Tuning a minibinder against a TfoX N-terminal domain protein

The target is a TfoX N-terminal domain-containing protein from the TACK group.

Target sequence: MIIPRPDEKSKEFFKSLLPDEPRVTIRPMFGNISAFVNGNMFAGLFGNDLFERLSEESREELLEKEGASLLEPMKGRPMKEYVVIPKAWRRQHETARTWVIRSLDWTSELPPKKKREQPHRLSNGKTRLLSGR

Starting binder: SEEEEIEELAKNVRILLSAFVDDVEEMAGDIPKEERKELKEIKKEIKTSKDLLEVAEKLKKLAEKLVGDEFNELEEYAIELAEELKERIKRAQ

Modelled complex:
Amino acid sequence: MIIPRPDEKSKEFFKSLLPDEPRVTIRPMFGNISAFVNGNMFAGLFGNDLFERLSEESREELLEKEGASLLEPMKGRPMKEYVVIPKAWRRQHETARTWVIRSLDWTSELPPKKKREQPHRLSNGKTRLLSGR
Amino acid sequence: SEEEEIEELAKNVRILLSAFVDDVEEMAGDIPKEERKELKEIKKEIKTSKDLLEVAEKLKKLAEKLVGDEFNELEEYAIELAEELKERIKRAQ
């Protein structure tokens, strides 16, 4: 398999869909980028394909639309929770944003994941790890 | 052939685990000396081990220690494929 990299237009489009909320963070994903809520990934890029985590009902609805498909990083092995949105939605920003919000809302209901707090650097140069959430 | 499919799956698992290491290094920033040693050993094992699931589990535990359990789904996907690889190797024996 080859792990694709996004172009700048795809990164700009993806970021433009994300709500400006403190609980939404962007993190690396194998040379791509992804968005998290409460420690759970809800959307991201795999190369120039934008994918979203959705409820089973929402996935079935989205997959009926022309150009939608399951996220499939390795042929024959789809990631069943994730759907790639139609490429035509690059020109349908309101539609794309509506579905990112649906993804965010669904994923925000999942049990939160714990993340480690960044080490706080001590004045004597030693790093002290702190218990996190 | 079954052997060719196992080799292709193993190649892909190694690619995914190497990318997982890269994510950990990018997110962790400064890594303590002992954990850097562990990570170096894991990088070597990714290339040479016959049990990539064991390597994946070591990597996941180290990642949890360094950056928490907020894994992206490709990191989880890598672990699932390593499990499948181990099962297919068992069946081929």
């Amino acid at each position: 398999m080859i792990i694709p990299r996004p172009d700048e237009k795809s990164k700009e489009f993806f970021k433009s869909l994300l709500p400006d909320e403190p609980r939404v963070t962007i993190r690396p994903m194998f040379g791509n980028i992804s968005a998290f809520v409460n420690g759970n990934m809800f959307a991201g890029l795999f190369g120039n394909d934008l994918f979203e985590r959705l409820s089973e009902e929402s996935r079935e609805e989205l997959l009926e639309k022309e150009g939608a498909s399951l996220l499939e990083p390795m042929k024959g092995r789809p990631m069943k929770e994730y759907v790639v949105i139609p490429k035509a939605w690059r020109r349908q920003h309101e539609t794309a944003r509506t579905w990112v919000i649906r993804s965010l809302d669904w994923t925000s209901e999942l049990p939160p994941k714990k993340k480690r707090e960044q080490p706080h650097r001590l004045s004597n140069g030693k790093t002290r790890l702190l218990s996190g959430r | 052939s079954e052997e060719e499919e196992i080799e292709e799956l193993a190649k892909n698992v190694r690619i995914l685990l190497s990318a997982f290491v890269d994510d950990v290094e990018e997110m962790a920033g400064d890594i303590p000396k002992e954990e850097r040693k562990e990570l170096k050993e894991i990088k070597k094992e990714i290339k040479t081990s016959k049990d990539l699931l064991e390597v994946a589990e070591k990597l996941k535990k180290l990642a949890e220690k360094l950056v928490g359990d907020e894994f992206n789904e490709l990191e989880e996907y890598a672990i699932e494929l390593a499990e499948e690889l181990k099962e297919r190797i068992k069946r081929a024996q």

Every structure and binding outcome here is a computed prediction, and nothing has been measured.

Step 1. Is the Ile15Gln + Ala28Ile + Glu70Lys + Leu81Arg variant a stronger binder? Prediction: no, it binds about as well, so the starting design remains the incumbent, our running best. In the binder's loop, Lys70 gives up Glu70's salt bridge to target Arg27, while Arg81 in helix 4 sits beside the like charge of target Arg77. In helix 1, Gln15 trades packing on target Ile3 for a hydrogen bond to the Met1 backbone, and position 28 stays out of contact. New polar contacts from binder Glu73 may offset the losses.

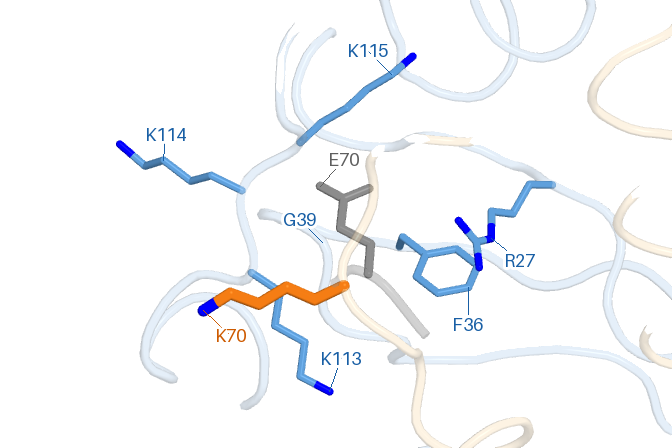
Glu70Lys near target Arg27, Gly39 and Lys115, with the old side chain in gray, the new one in orange and target residues in blue. Throughout, dashed lines are the polar contacts of just the one model drawn; only those that persist from model to model count as bonds in the text.

Step 2. Could Asp69Asn + Glu70Lys + Glu73Tyr + Tyr77Ser cost the binder some of its grip? Prediction: yes, the grip loosens, and the incumbent stays. In helix 4, Tyr77 lay against target Pro73, Met74, Arg77 and Met79 and made backbone hydrogen bonds there, whereas little Ser77 only grazes Met79. Binder Tyr73 finds a broad hydrophobic patch, but the pose shifts and the loop loses its hydrogen bond to target Lys114 and salt bridge to Arg27. Losing Tyr77 is a plausible cause, though it is not tested alone.

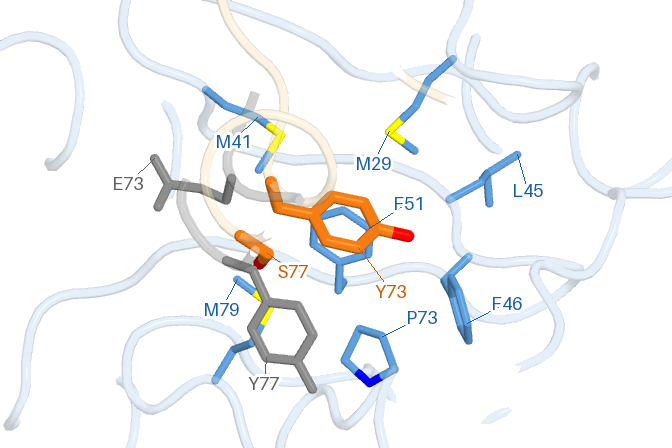
Glu73Tyr + Tyr77Ser with target Met29, Met41, Phe46, Pro73 and Met79.

Step 3. Quick question: does Gly68Tyr + Arg88Tyr improve binding? Prediction: no, it stays about the same, and neither mutation is kept. Neither tyrosine, in the loop or in helix 4, finds a steady partner. Removing Arg88 ends a like-charge encounter with target Arg77, and as the pose shifts, binder Glu73 pairs with target Lys113 while binder Glu70 loses its salt bridge to Arg27.

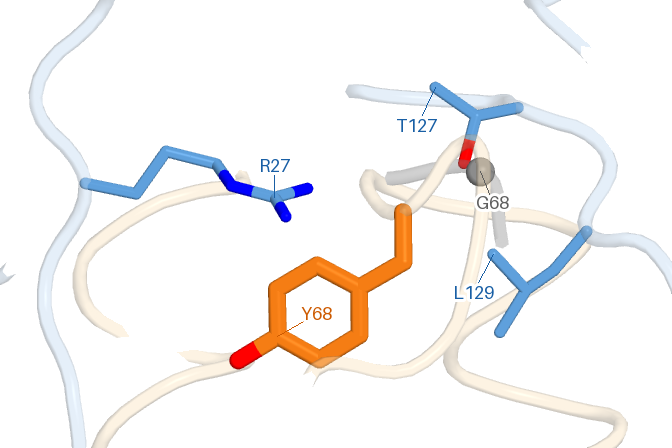
Gly68Tyr with target Arg27, Thr127 and Leu129, the old binder laid onto the new pose.

Step 4. Does Glu8Lys + Asp23Ile + Glu73Arg + Glu76Ile make a stronger binder? Prediction: no, a far weaker one, which is dropped. In helix 1, Asp23 hydrogen-bonded to the backbone of target Phe30, something isoleucine's side chain cannot do, and binder Phe20 loses that residue too. Binder Arg73 gains a salt bridge to target Glu81 but sits near the positive Arg53. Positions 8 and 76 hardly reached the target to begin with, so suspicion falls on 23 and 73.

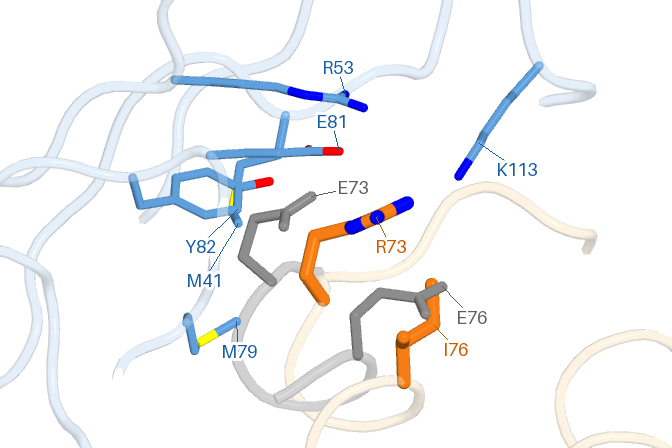
Glu73Arg + Glu76Ile with target Met41, Arg53, Glu81, Tyr82 and Lys113.

Step 5. Might Ala19His + Leu74Glu loosen the binder's hold? Prediction: yes, greatly, so the incumbent stands. Leu74 in helix 4 nestled among target Met29, Phe30, Phe46, Pro73 and Met79. Glutamate keeps only the first two and adds a hydrogen bond to the Phe30 backbone, probably poor payment for putting a charge in such an oily spot. In helix 1, His19 reaches target Ile3 as well as Phe30, and its extra bulk could share the blame.

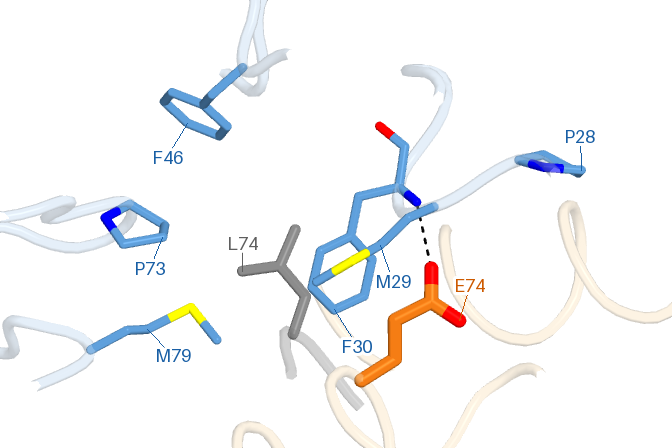
Leu74Glu with target Met29, Phe30, Phe46, Pro73 and Met79.

Step 6. Does Asp69Phe + Glu70Arg help the binder bind? Prediction: no, binding is about level, and the incumbent stays. In the loop, Phe69 loses the hydrogen bond to the backbone of target Lys114, and Arg70 retains only a main-chain hydrogen bond to target Arg27. The pose shifts and binder Glu73 again picks up target Lys113. These two acidic side chains appear replaceable, despite their positively charged surroundings.

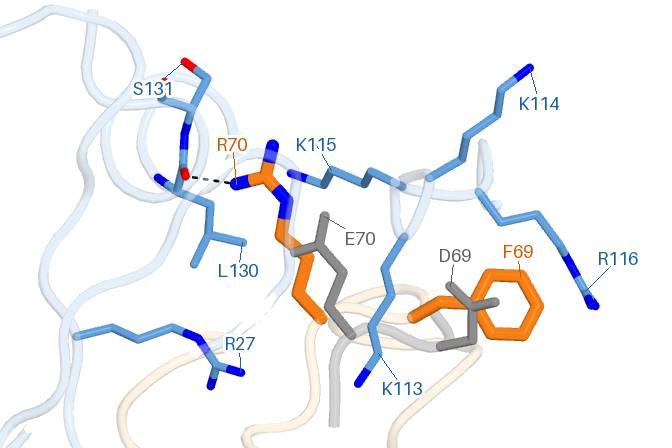
Asp69Phe + Glu70Arg with target Arg27, Lys113, Lys114 and Lys115.

Step 7. Is Leu16Asn + Glu75Met a stronger binder? Prediction: no, it is weaker and is set aside. Leu16 in helix 1 rested on target Met1 and Phe30, while the polar Asn16 merely brushes Phe30. In helix 4, Met75 loses the contact Glu75 had with that same ring. Binder Asn12 also lets go of the target Met1 backbone. Thinner coverage of these hydrophobic residues likely contributes.

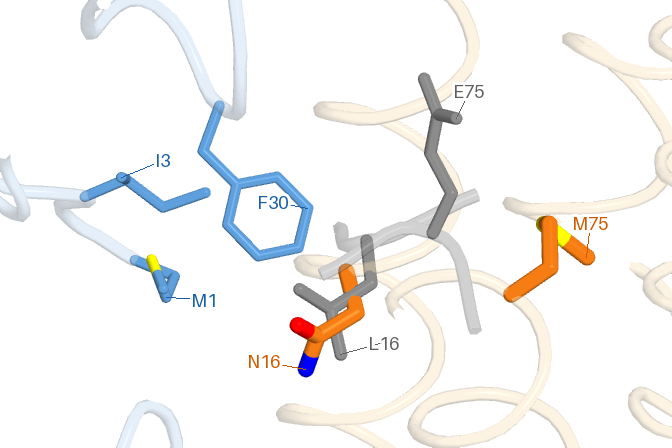
Leu16Asn + Glu75Met with target Met1, Ile3 and Phe30.

Step 8. Could Leu81Glu weaken the grip? Prediction: no, the grip stays about as before, and the incumbent is unchanged. In helix 4, the new glutamate touches target Met74 and forms a salt bridge with target Arg77, where leucine only packed. But binder Glu84 loses its own bridge to that arginine, so the result looks like a change of partners with no net gain.

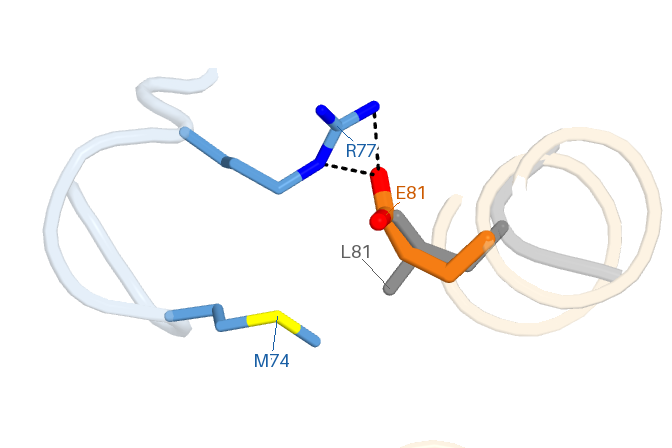
Leu81Glu with target Met74 and Arg77.

Step 9. Quick question: does Arg88Pro make binding better? Prediction: no, it is about the same, and Arg88 stays. Proline, late in helix 4, removes the positive charge near target Arg77 and makes no steady contact itself. Together with step 3, this suggests the repulsion costs little.

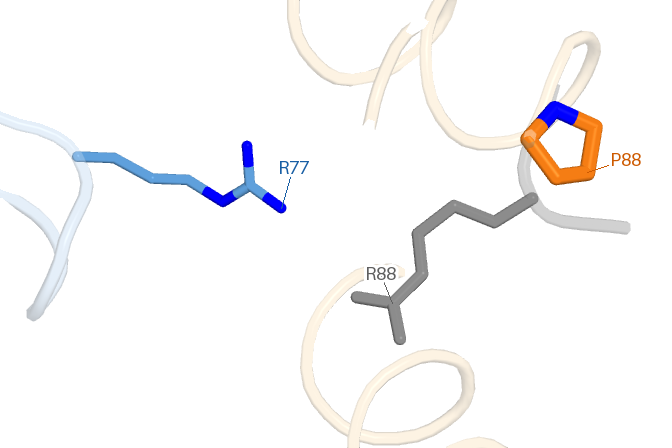
Arg88Pro with target Arg77.

Step 10. Is the Glu8Asn + Met27Leu variant stronger? Prediction: no, it binds about as well and is not carried forward. Both sites are in helix 1. Position 8 remains on the fringe, and Leu27 keeps methionine's packing on target Pro28 while also reaching Arg27. One hydrophobic side chain seems to serve as well as the other.

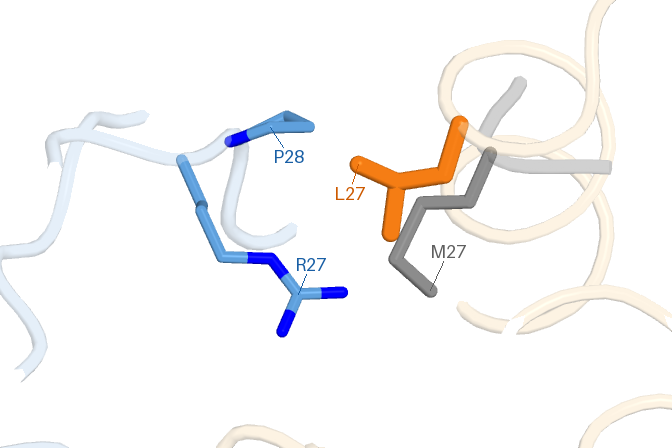
Met27Leu with target Arg27 and Pro28.

Step 11. Could Asp23Met + Tyr77Phe cost some grip? Prediction: yes, a great deal, and the incumbent holds. Binder Phe77 packs on the same target residues as tyrosine, but without the hydroxyl it loses the hydrogen bonds to the Met74 and Arg77 backbone. Binder Met23 rests on target Pro28 and Met29 but gives up the hydrogen bond to Phe30. Packing apparently cannot replace these polar links, though their separate shares are unknown.

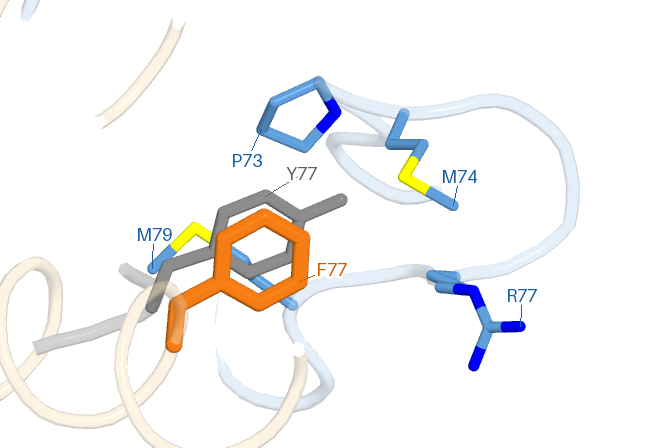
Tyr77Phe with target Pro73, Met74, Arg77 and Met79.

Step 12. Does Val13Ile + Asn72Glu make the binder bind better? Prediction: yes, binding goes up, and this becomes the incumbent. In helix 4, position 72 trades packing on target Met29 and Phe36 for a salt bridge to Lys113, in the target's basic tail. In helix 1, Ile13 just reaches target Met74. Binder Asp23 adds a hydrogen bond to the target Gly31 backbone and binder Val67 pairs main chains with Arg116, although some packing on Phe30 is lost. The salt bridge is an appealing explanation, but the mutations arrive together.

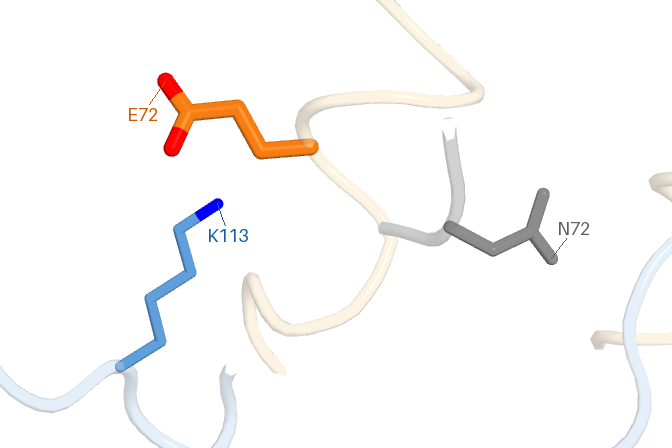
Asn72Glu with target Lys113, the old binder laid onto the new pose.

Step 13. Is the Phe71Tyr variant a stronger binder? Prediction: yes, stronger, and it takes over as incumbent. This loop ring keeps its place on target Phe36 and now also packs on Pro28 and hydrogen-bonds to its backbone. Binder Phe20 regains target Phe30, while binder Leu74 slips off Met79. The only chemical change is a hydroxyl, so the gain most likely comes from satisfying a backbone carbonyl while preserving the aromatic packing.

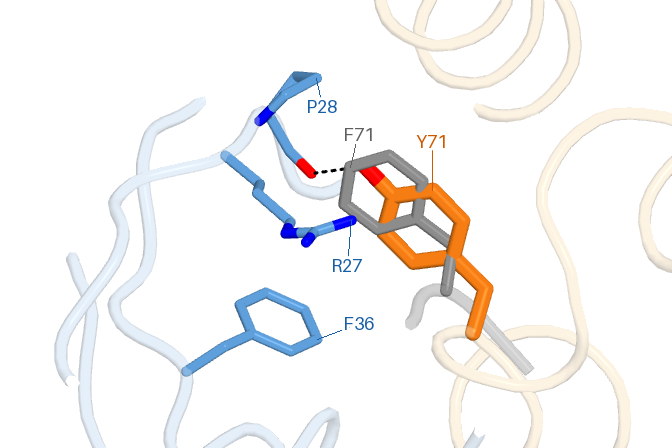
Phe71Tyr with target Arg27, Pro28 and Phe36.

Step 14. Might Leu9Phe + Phe20Leu + Met27Val + Glu70Asp loosen the grip? Prediction: no, the grip tightens, and all four join the incumbent. In helix 1, the larger Phe9 extends from target Met74 to Arg77, while Leu20 still covers Phe30 and Val27 still covers Arg27 and Pro28. In the loop, the shorter Asp70 keeps the salt bridge to target Arg27 but withdraws from Phe36 and the tail lysines. Binder Leu16 gains target Ile3. Helix 1 may fit better, though no single mutation can claim the credit.

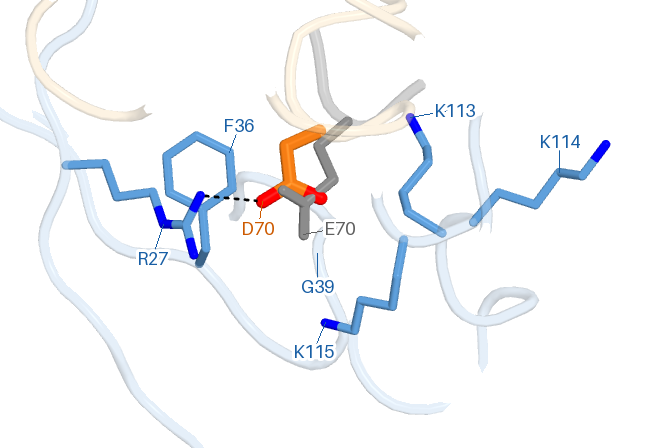
Glu70Asp with target Arg27, Phe36, Gly39 and Lys113 to Lys115.

Step 15. Quick question: does Glu54Lys + Glu64Lys + Asp69Asn + Tyr77Glu improve binding? Prediction: no, it binds far worse and is discarded. The helix 3 lysines make no steady contact, and Asn69 in the loop only skims target Lys113 and Lys114. Binder Glu77 loses all of tyrosine's packing and hydrogen bonds, the pose shifts, and binder Leu16 leaves target Met1, Ile3 and Met74. Position 69 tolerated phenylalanine earlier, so Tyr77 is the likelier loss.

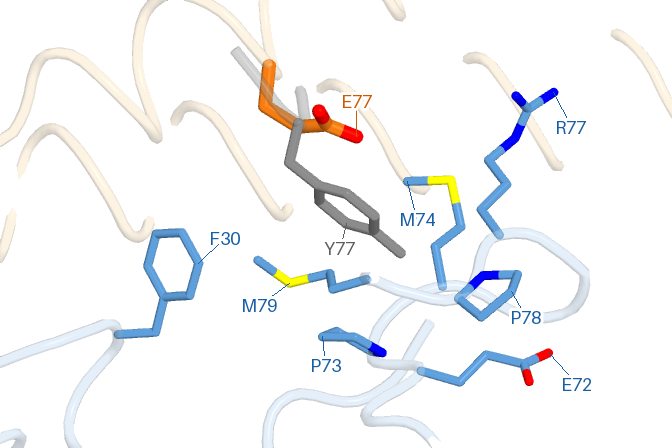
Tyr77Glu with target Phe30, Pro73, Met74, Arg77 and Met79.

Step 16. Does Phe9Met + Ile13Val + Leu20Phe + Tyr71Ile give a stronger binder? Prediction: no, a much weaker one, so the incumbent stays. Binder Ile71 has neither ring nor hydroxyl and loses target Pro28 and Phe36. The pose shifts, and in helix 1, Met9 misses target Arg77 while Val13 and Phe20 make no steady contact. Those last two restore starting residues, so step 13 points toward Tyr71 as an important part of the loss.

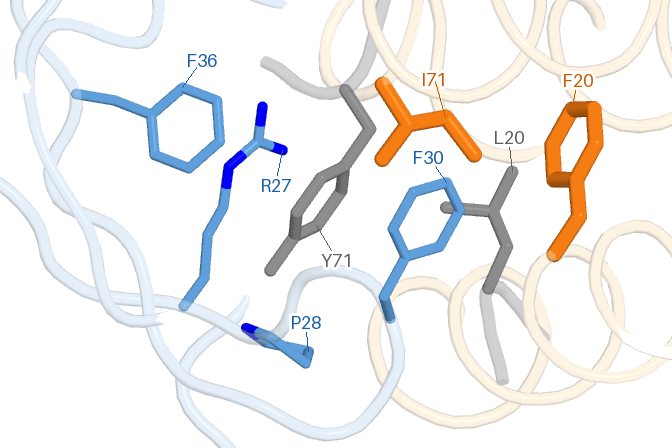
Tyr71Ile + Leu20Phe with target Arg27, Pro28, Phe30 and Phe36.

Step 17. Could Phe9Ala + Ile15Gln + Leu16Arg + Glu72Lys cost the binder its hold? Prediction: yes, the grip loosens sharply, and none is kept. In helix 1, Ala9 scarcely reaches target Met74, Gln15 leaves Ile3, and Arg16 abandons Met1, Ile3 and Met74 to lie against Phe30 and Phe46. Binder Lys72 cannot pair with target Lys113. Lost hydrophobic packing and the lost salt bridge probably add up.

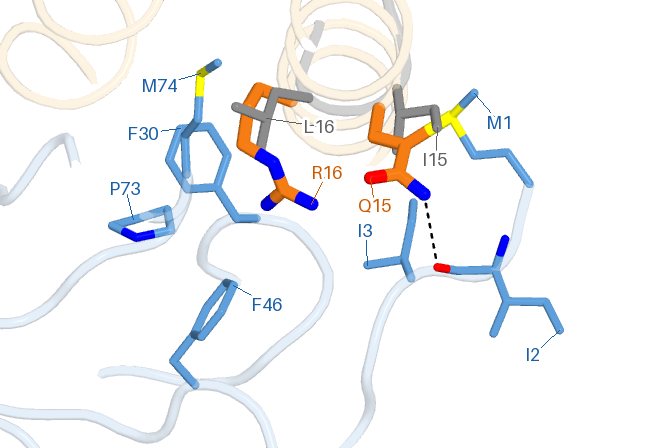
Leu16Arg + Ile15Gln with target Met1, Ile3, Phe30, Phe46 and Met74.

Step 18. Does Leu66Thr + Leu81Asn help binding? Prediction: no, it stays about the same, as does the incumbent. Thr66 in helix 3 makes a main-chain hydrogen bond to target Arg116, and Asn81 in helix 4 keeps leucine's packing while hydrogen-bonding to target Arg77. Binder Leu16 loses target Met1 and Ile3, which may cancel those gains.

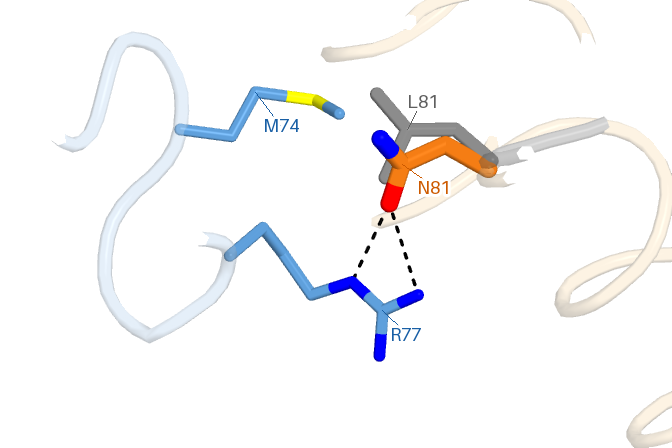
Leu81Asn with target Met74 and Arg77.

Step 19. Is the Glu26Ile variant a stronger binder? Prediction: no, it binds about as well, and Glu26 stays. Either side chain at this helix 1 position rests on target Pro28, so the contact seems not to depend on charge.

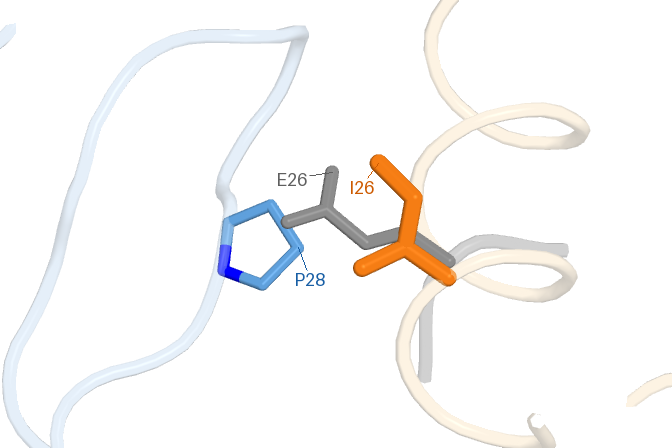
Glu26Ile with target Pro28.

The best design is the incumbent from step 14, carrying Leu9Phe + Val13Ile + Phe20Leu + Met27Val + Glu70Asp + Phe71Tyr + Asn72Glu. It is predicted to bind far better than the start, and its interface is modelled with confidence.

Final binder: SEEEEIEEFAKNIRILLSALVDDVEEVAGDIPKEERKELKEIKKEIKTSKDLLEVAEKLKKLAEKLVGDDYEELEEYAIELAEELKERIKRAQ

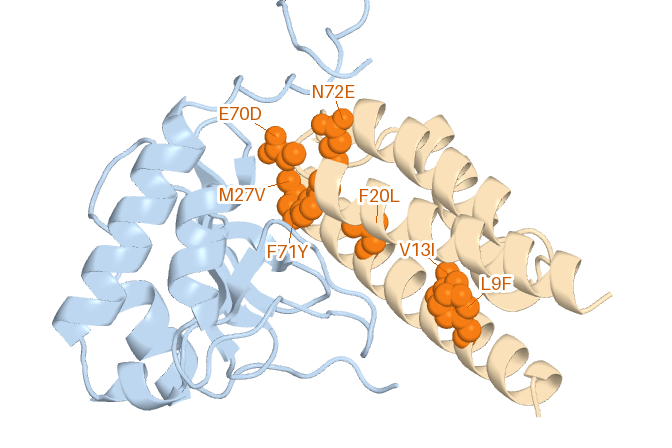
The final complex, with the target in pale blue, the binder in pale orange and side chains that differ from the start as orange spheres.

So what does this target want? The predictions favor hydrophobic packing paired with hydrogen bonds to its backbone. The cleanest evidence is binder Tyr71, which rests on target Phe36 and bonds to Pro28. They also favor binder Tyr77, bonding to target Met74 and Arg77, and binder Asp23, bonding to Phe30 and Gly31. Every variant replacing either is predicted to bind worse, though always alongside other mutations.

Around those anchors, the predictions favor leucine at binder positions 16 and 74, both against target Phe30, with further hydrophobic cover from positions 9, 20 and 27. Acidic residues at binder 72 and 73 suit target Lys113 and Arg53. Binder positions 26, 69, 70, 81 and 88 look forgiving, and an extra contact there need not raise predicted affinity. What the predictions advise against is polar or charged side chains at 16 and 74, positive charge at 72 or 73, and trading the backbone hydrogen bonds of 23, 71 and 77 for packing alone.